Researcher: The target is a bacterial DUF4143 domain-containing protein: MDYASAEIDLILEFHGNEKWAIEIKHSSSPKISKGFYIASADIKPHQMFVVYSGSDQFSMGNDIKAISLMGLMHKIIEMDKD

The starting binder is a nanobody: QVQLVESGGGLVQAGGSLRLSCAASGRIISSFAMGWFRQAPGKERESVAAINSDGSSTHYADSVKGRFTISRDNSKNTVYLQMNSLKPEDTAVYYCAAVLYFPRVNFIQPLYWGQGTQVTVSS

Where does it sit?

Modeller: On a hydrophobic patch formed by the target's strands (L10, L12, F14, I22, I24) and helix (L69, M73, I76), bordered by acidic D2, D9 and D80. Numbering is sequential along each chain, not an antibody scheme. Mutations are always in the binder, and the partners they contact belong to the target. Every structure and effect on binding here is computed, not measured.

Researcher: The start is our reference. R104 forms a salt bridge with target D9, F107 packs against I24 and L69, and L111 against M73. How does R104Q/F107W/L111E affect binding?

Modeller: Predicted strength drops sharply, and no reliable pose emerges. Losing a charge pair and placing glutamate beside methionine could both contribute.

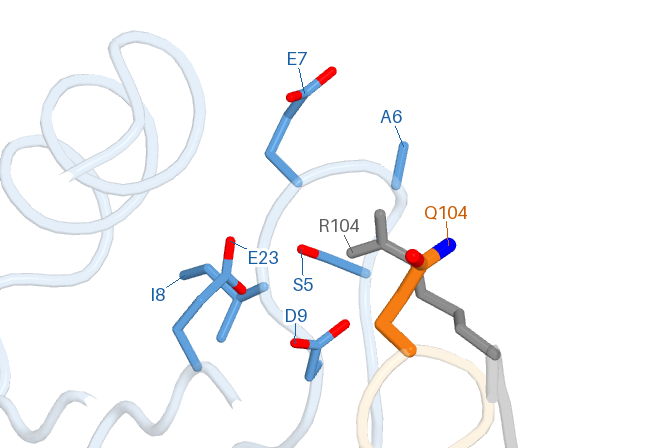
R104Q overlaid on the reference pose near target A6 and D9, with the old side chain gray, the new orange and target residues blue. Each close-up shows one of several predicted models, with close polar atoms joined by dashes; the text counts only contacts that most of the models share.

Researcher: A33's backbone hydrogen-bonds to target D2, L100 rests on I76, and P110 grazes M73. Would A33R/L100Y/P110E compromise the hold?

Modeller: Severely, the prediction suggests, and the pose is uncertain. The larger side chains at 33 and 100 may not fit.

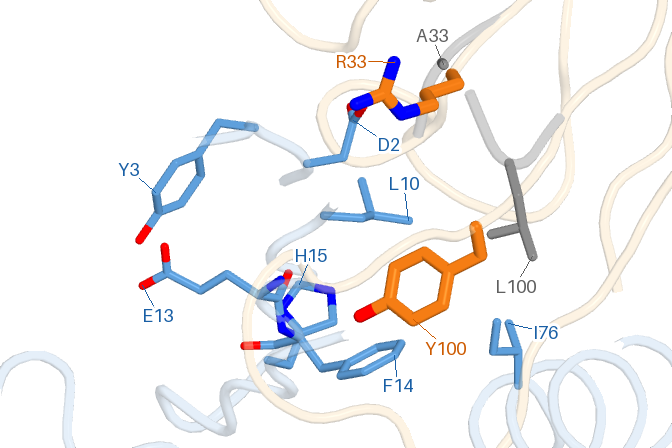
L100Y and A33R overlaid on the reference pose near target D2, L10 and I76.

Researcher: F32 packs on target L12 and I76, R104 pairs with D9, and Y112 hydrogen-bonds to D80. Does F32V/R104Q/Y112K make a better or worse binder?

Modeller: A far worse one, as modelled, with no dependable pose. Packing and polar contacts are altered together, so I cannot separate their effects.

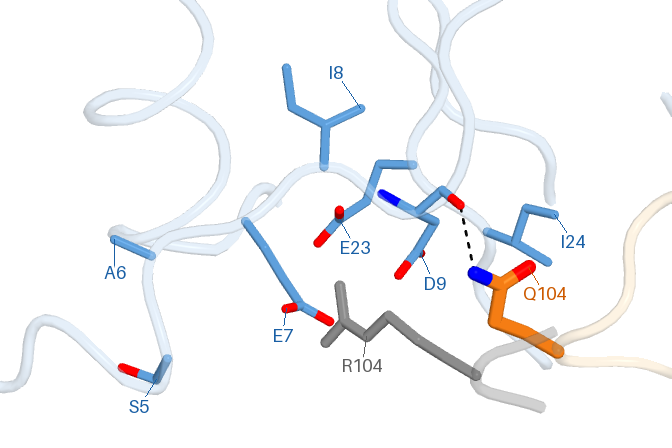
R104Q near target A6, D9 and E23.

Researcher: S31 and A33 hydrogen-bond to the target's first two residues, and L111 covers M73. Does S31L/A33N/L111K gain affinity?

Modeller: No, predicted affinity falls steeply and the placement is unclear. Leucine lacks serine's hydroxyl, and lysine may suit methionine poorly.

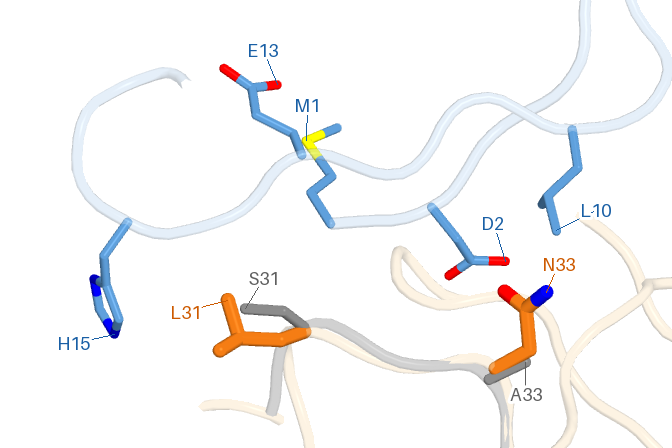
S31L and A33N overlaid on the reference pose near target M1 and D2.

Researcher: S31 bonds to target M1, L100 touches I76, and F102 nestles among D9, L10, I22 and I24. What happens with S31Y/L100V/F102M?

Modeller: Binding likely goes far down, without a trustworthy pose. Valine and methionine stay hydrophobic, so shape may matter too, although S31Y could be responsible.

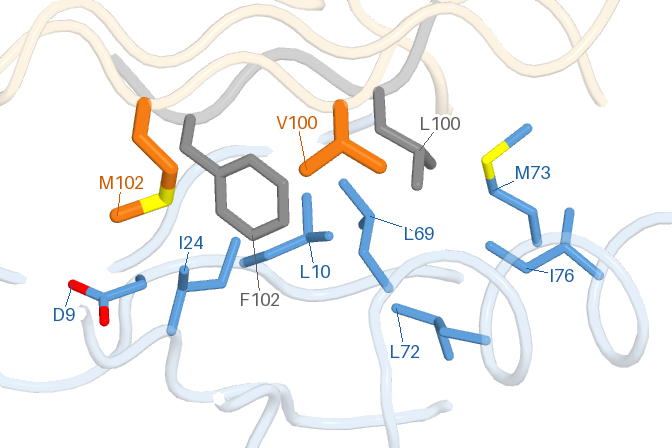
F102M and L100V near target L10, I24 and I76.

Researcher: R27 contacts target H15 and M79, F102 sits against the strands, and R104 pairs with D9. What is the impact of R27L/F102W/R104F?

Modeller: Computed binding weakens greatly, and the pose is unresolved. Two positive charges leave an acidic site, and tryptophan may crowd the strands.

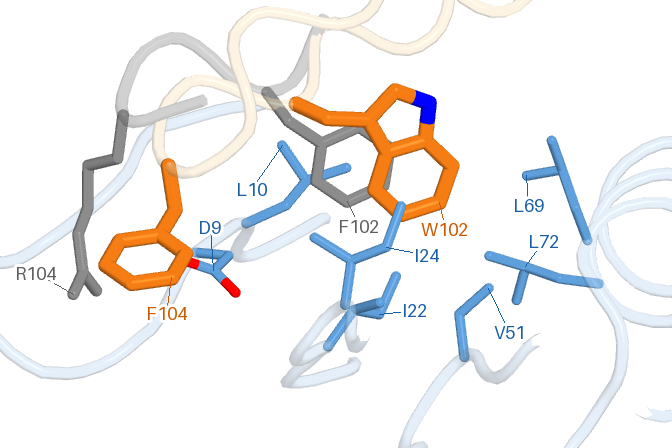
F102W and R104F overlaid on the reference pose near target D9, I22 and I24.

Researcher: S30 has no stable partner, Y101 brushes target D2 and L10, and P103 packs on A4. Would S30R/Y101W/P103Y loosen the hold?

Modeller: Unlikely; it is predicted to tighten, and this design becomes the reference. Y103 makes a backbone hydrogen bond with target D9, plausibly because it has the amide hydrogen proline lacks. R30 and W101 contribute little direct contact. Binder S31, L100 and F102 gain packing, while A33 and S53 lose some bonds to target D2.

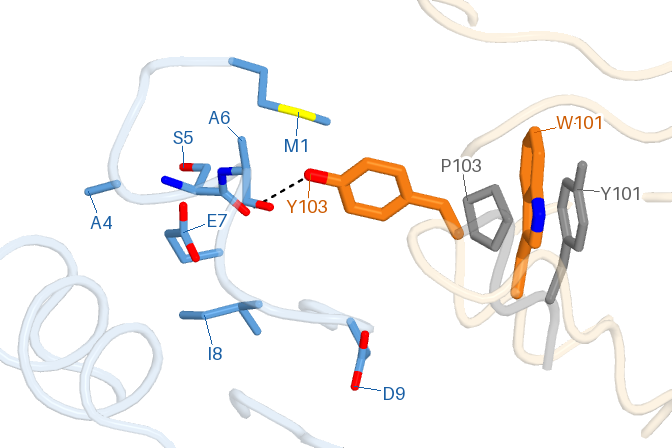
P103Y and Y101W near target A4, I8 and D9.

Researcher: F32 now rests on target I76, A33 has no steady contact, and Y103 bonds to D9's backbone. Is F32L/A33G/Y103R better or worse?

Modeller: Neither; it is predicted to be comparable, so the reference stays. L32 only skims target L12. R103 keeps the backbone bond, which needs no particular side chain, and packs on D9.

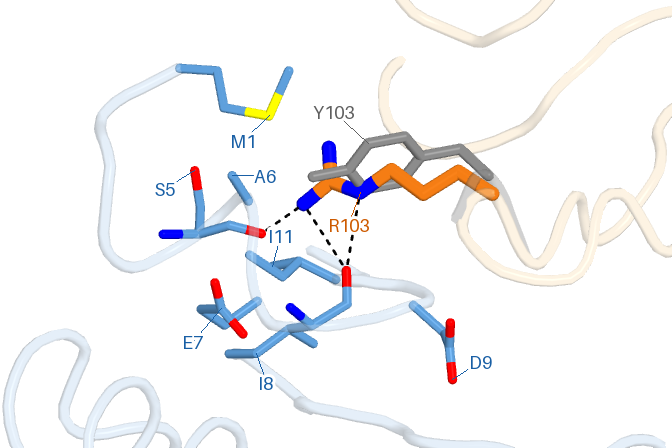
Y103R near target I8 and D9.

Researcher: G26 has no regular partner, and F32 touches target I76. Does G26L/F32L raise affinity?

Modeller: Yes, predicted affinity improves, making this the reference. L26 packs on target D80, while L32 makes only glancing contact. Binder R27 also engages D80, and I28 reaches I76. The gain may come from CDR1 settling against the helix end, though neither mutation is isolated.

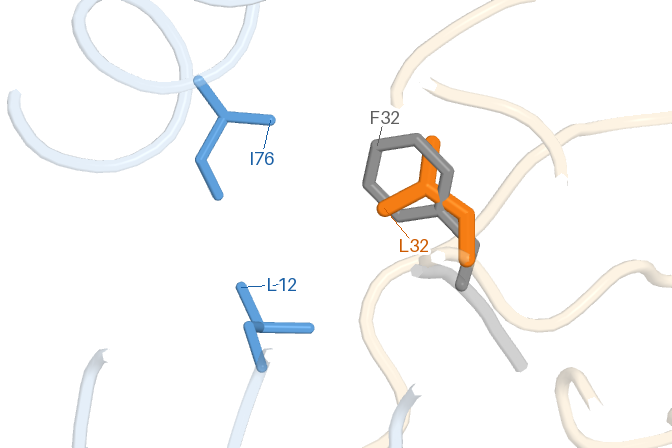
F32L near target L12 and I76.

Researcher: S57 makes no lasting contact, V105 brushes target D9 and I24, and P110 grazes M73. What happens with S57T/V105K/P110A?

Modeller: Binding likely goes up, and all three carry into the new reference. K105 packs against target D9 and I24, forms a salt bridge with D9 and hydrogen-bonds to I24's backbone. A long, positively tipped chain suits this boundary between acidic and hydrophobic surface. It is the likeliest contributor, since T57 and A110 add no contacts, although binder R27 also gains a salt bridge to target D82.

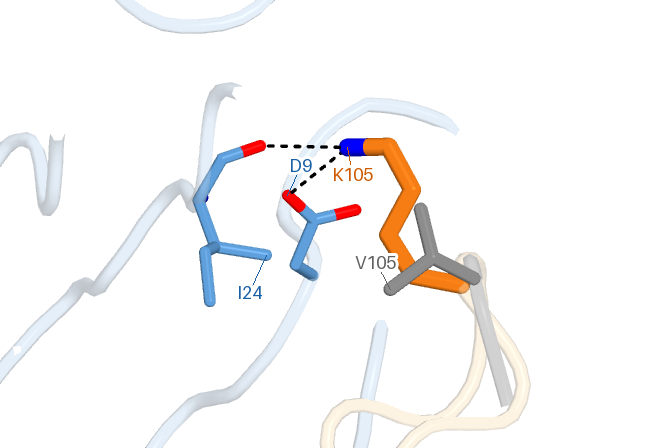
V105K near target D9 and I24.

Researcher: Here Y103 hydrogen-bonds to target D2 and covers Y3, A4 and L10. R104 bridges D9 and E23, and L111 touches M73 and I77. How does Y103S/R104Y/L111I affect binding?

Modeller: Predicted strength decreases sharply, with no credible pose. Serine cannot cover what the ring did, and tyrosine cannot form arginine's salt bridges.

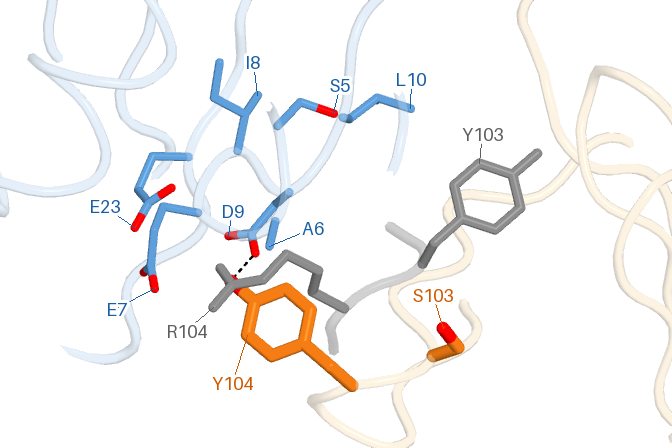
R104Y and Y103S near target D9, L10 and E23.

Researcher: S31 now bonds to target E13's backbone and packs on F14, while Y103 bonds to D2 and D9. Would S31I/Y103P compromise the hold?

Modeller: Very likely, and the predicted pose is unreliable. Both mutations remove hydrogen-bond donors. The start accommodates proline at 103, so either isoleucine or the changed surroundings may matter.

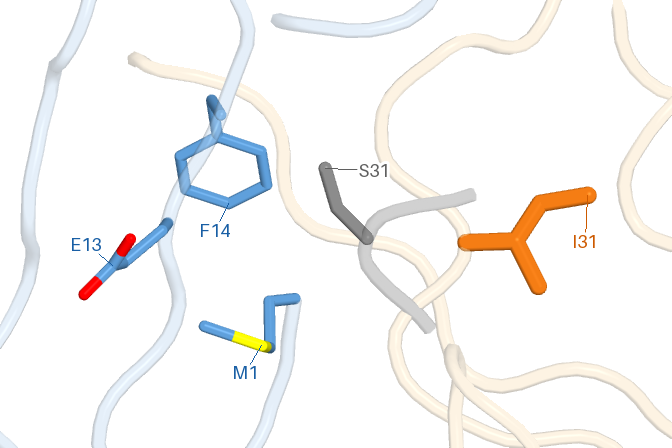
S31I overlaid on the reference pose near target E13 and F14.

Researcher: R27 engages target D80 and D82, S31 meets E13 and F14, and R104 bridges D9 and E23. Is R27H/S31Y/R104L better or worse?

Modeller: Far worse, by prediction. H27 and L104 find no steady partners, Y31 just reaches target D80, and CDR3 loses packing on the helix. The missing salt bridges at both ends of the site probably contribute.

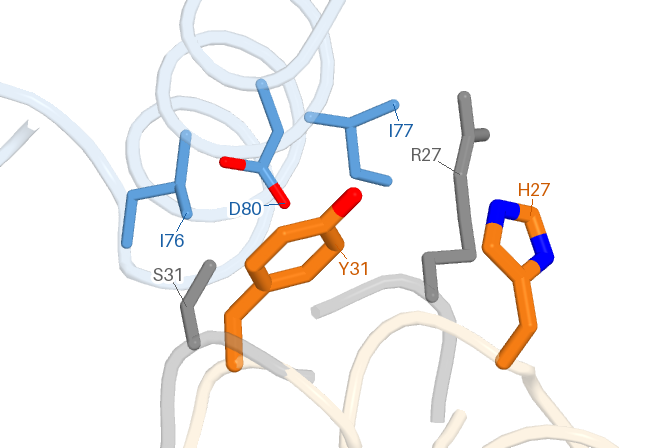
S31Y and R27H near target I76, I77 and D80, with the old binder overlaid on the new pose.

Researcher: L26, R30 and N52 now only brush target D80, M1 and D2, respectively. Does L26F/R30F/N52Y gain affinity?

Modeller: No, computed affinity drops greatly. The new rings make little or no contact, while binder R27 and I28 lose interactions with target D80, D82 and F14. Bulk at the rim may displace CDR1.

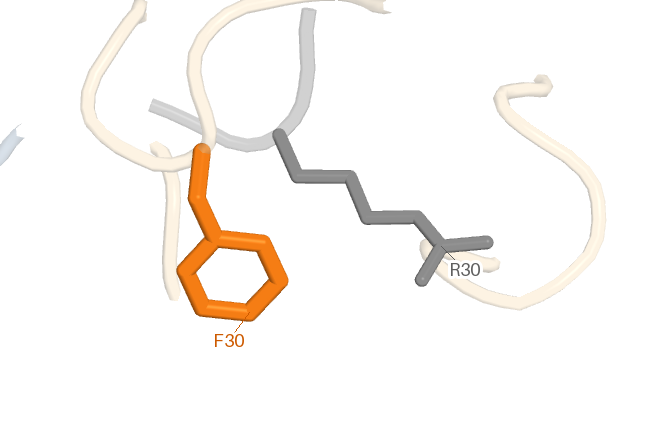
R30F, with no target residue close enough to be drawn.

Researcher: L32 skims target D2 and L12, and F107 packs on I24 and L69. What happens with L32V/F107D?

Modeller: Binding likely goes far down. V32 remains peripheral, and D107 trades hydrophobic packing for a hydrogen bond to target H26, probably a poor exchange. Binder K105 also loses its packing on I24 and approaches the target's like-charged K25.

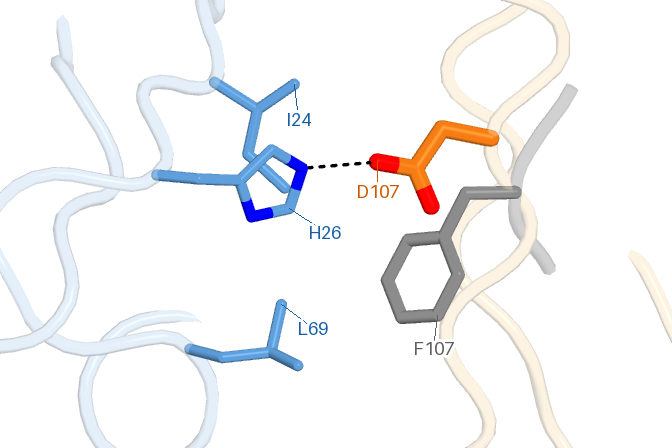
F107D near target I24, H26 and L69.

Researcher: R27 pairs with target D82, S31 bonds to E13, and Y103 to D2. What is the impact of R27G/S31G/Y103F?

Modeller: Modelled binding weakens greatly. G27 loses its partners, and G31 bonds to target M1's backbone instead. F103 keeps the packing and backbone bond but loses the hydrogen bond to D2. Two glycines may also make CDR1 too flexible.

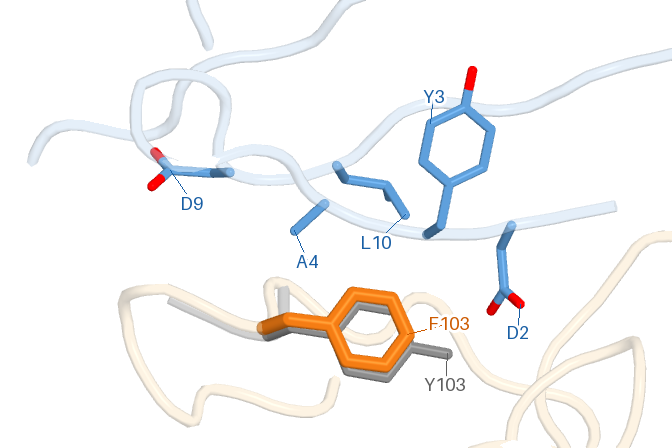
Y103F near target D2, A4, D9 and L10.

Researcher: R27 holds target D80 and D82, L32 skims L12, and F102 contacts L10, I22, I24 and L69. Would R27V/L32V/F102L loosen the hold?

Modeller: Yes, drastically in the prediction, leaving the pose in doubt. Leucine may underfill the ring's space, while valine at 27 gives up a salt bridge.

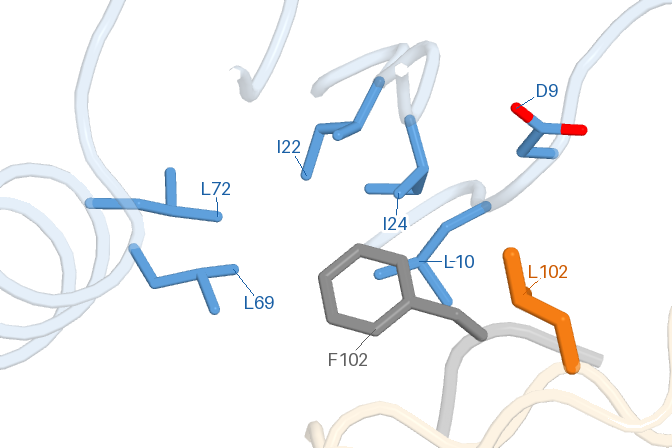
F102L near target L10, I22, I24 and L69.

Researcher: Y103 covers target D2 through A4, K105 engages D9 and I24, and Q109 lies on L69 and M73. Is Y103R/K105S/Q109E better or worse?

Modeller: A worse binder is predicted. R103 forms a salt bridge with target D2 but packs less, E109 keeps its contacts, and S105 hardly reaches D9 or I24. Arginine at 103 appeared in a comparable design earlier, so I suspect the lost lysine.

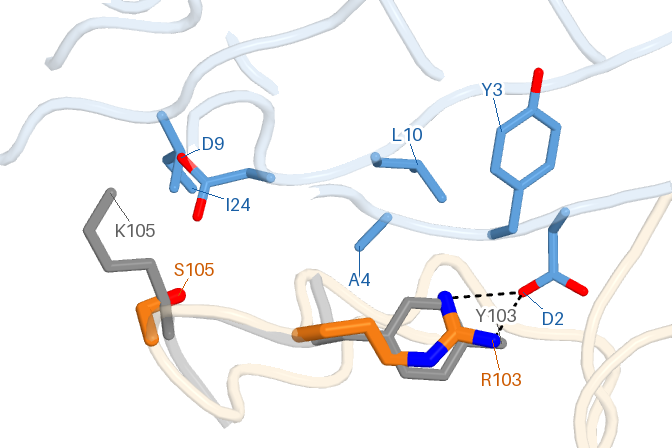
Y103R and K105S near target D2, D9 and I24.

Researcher: L100 packs on target L10 and I76, and R104 bridges D9 and E23. Does L100Y/R104F raise affinity?

Modeller: No, expected affinity falls steeply, and no convincing pose forms. Tyrosine may crowd the gap between strand and helix, and phenylalanine cannot pair with the acids.

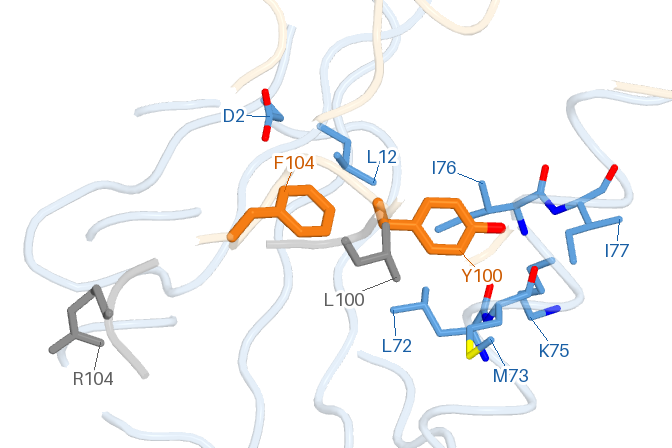
R104F and L100Y overlaid on the reference pose, with target L12, M73 and I76 among the residues drawn.

Researcher: Which design is best overall?

Modeller: The one carrying G26L/S30R/F32L/S57T/Y101W/P103Y/V105K/P110A, predicted to bind far better than the start, with a confidently modelled interface: QVQLVESGGGLVQAGGSLRLSCAASLRIIRSLAMGWFRQAPGKERESVAAINSDGSTTHYADSVKGRFTISRDNSKNTVYLQMNSLKPEDTAVYYCAAVLWFYRKNFIQALYWGQGTQVTVSS

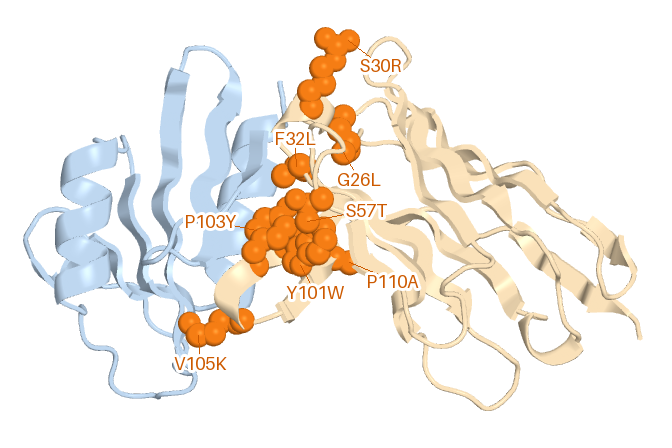
The final complex, with the target pale blue, the binder pale orange and side chains that differ from the start as orange spheres.

Researcher: What does this target want from a binder?

Modeller: The predictions favor a closely fitted hydrophobic center with positive charges around it. Binder L100, F102, F107 and L111 cover the target's strands and helix. R104 and K105 meet target D9, R104 also reaches E23, and R27 pairs with D82. Position 103 favors a backbone donor for D9, with tyrosine adding packing and a bond to D2. Small, polar S31 and S53 bond to the target's strands, and Y112 to D80.

The predictions disfavor removing those positive charges, resizing residues 100 and 102, placing charges at 107 or 111, and adding bulk at 31 or several rings along the rim. Every design changes several residues together, so each single-position preference remains an inference.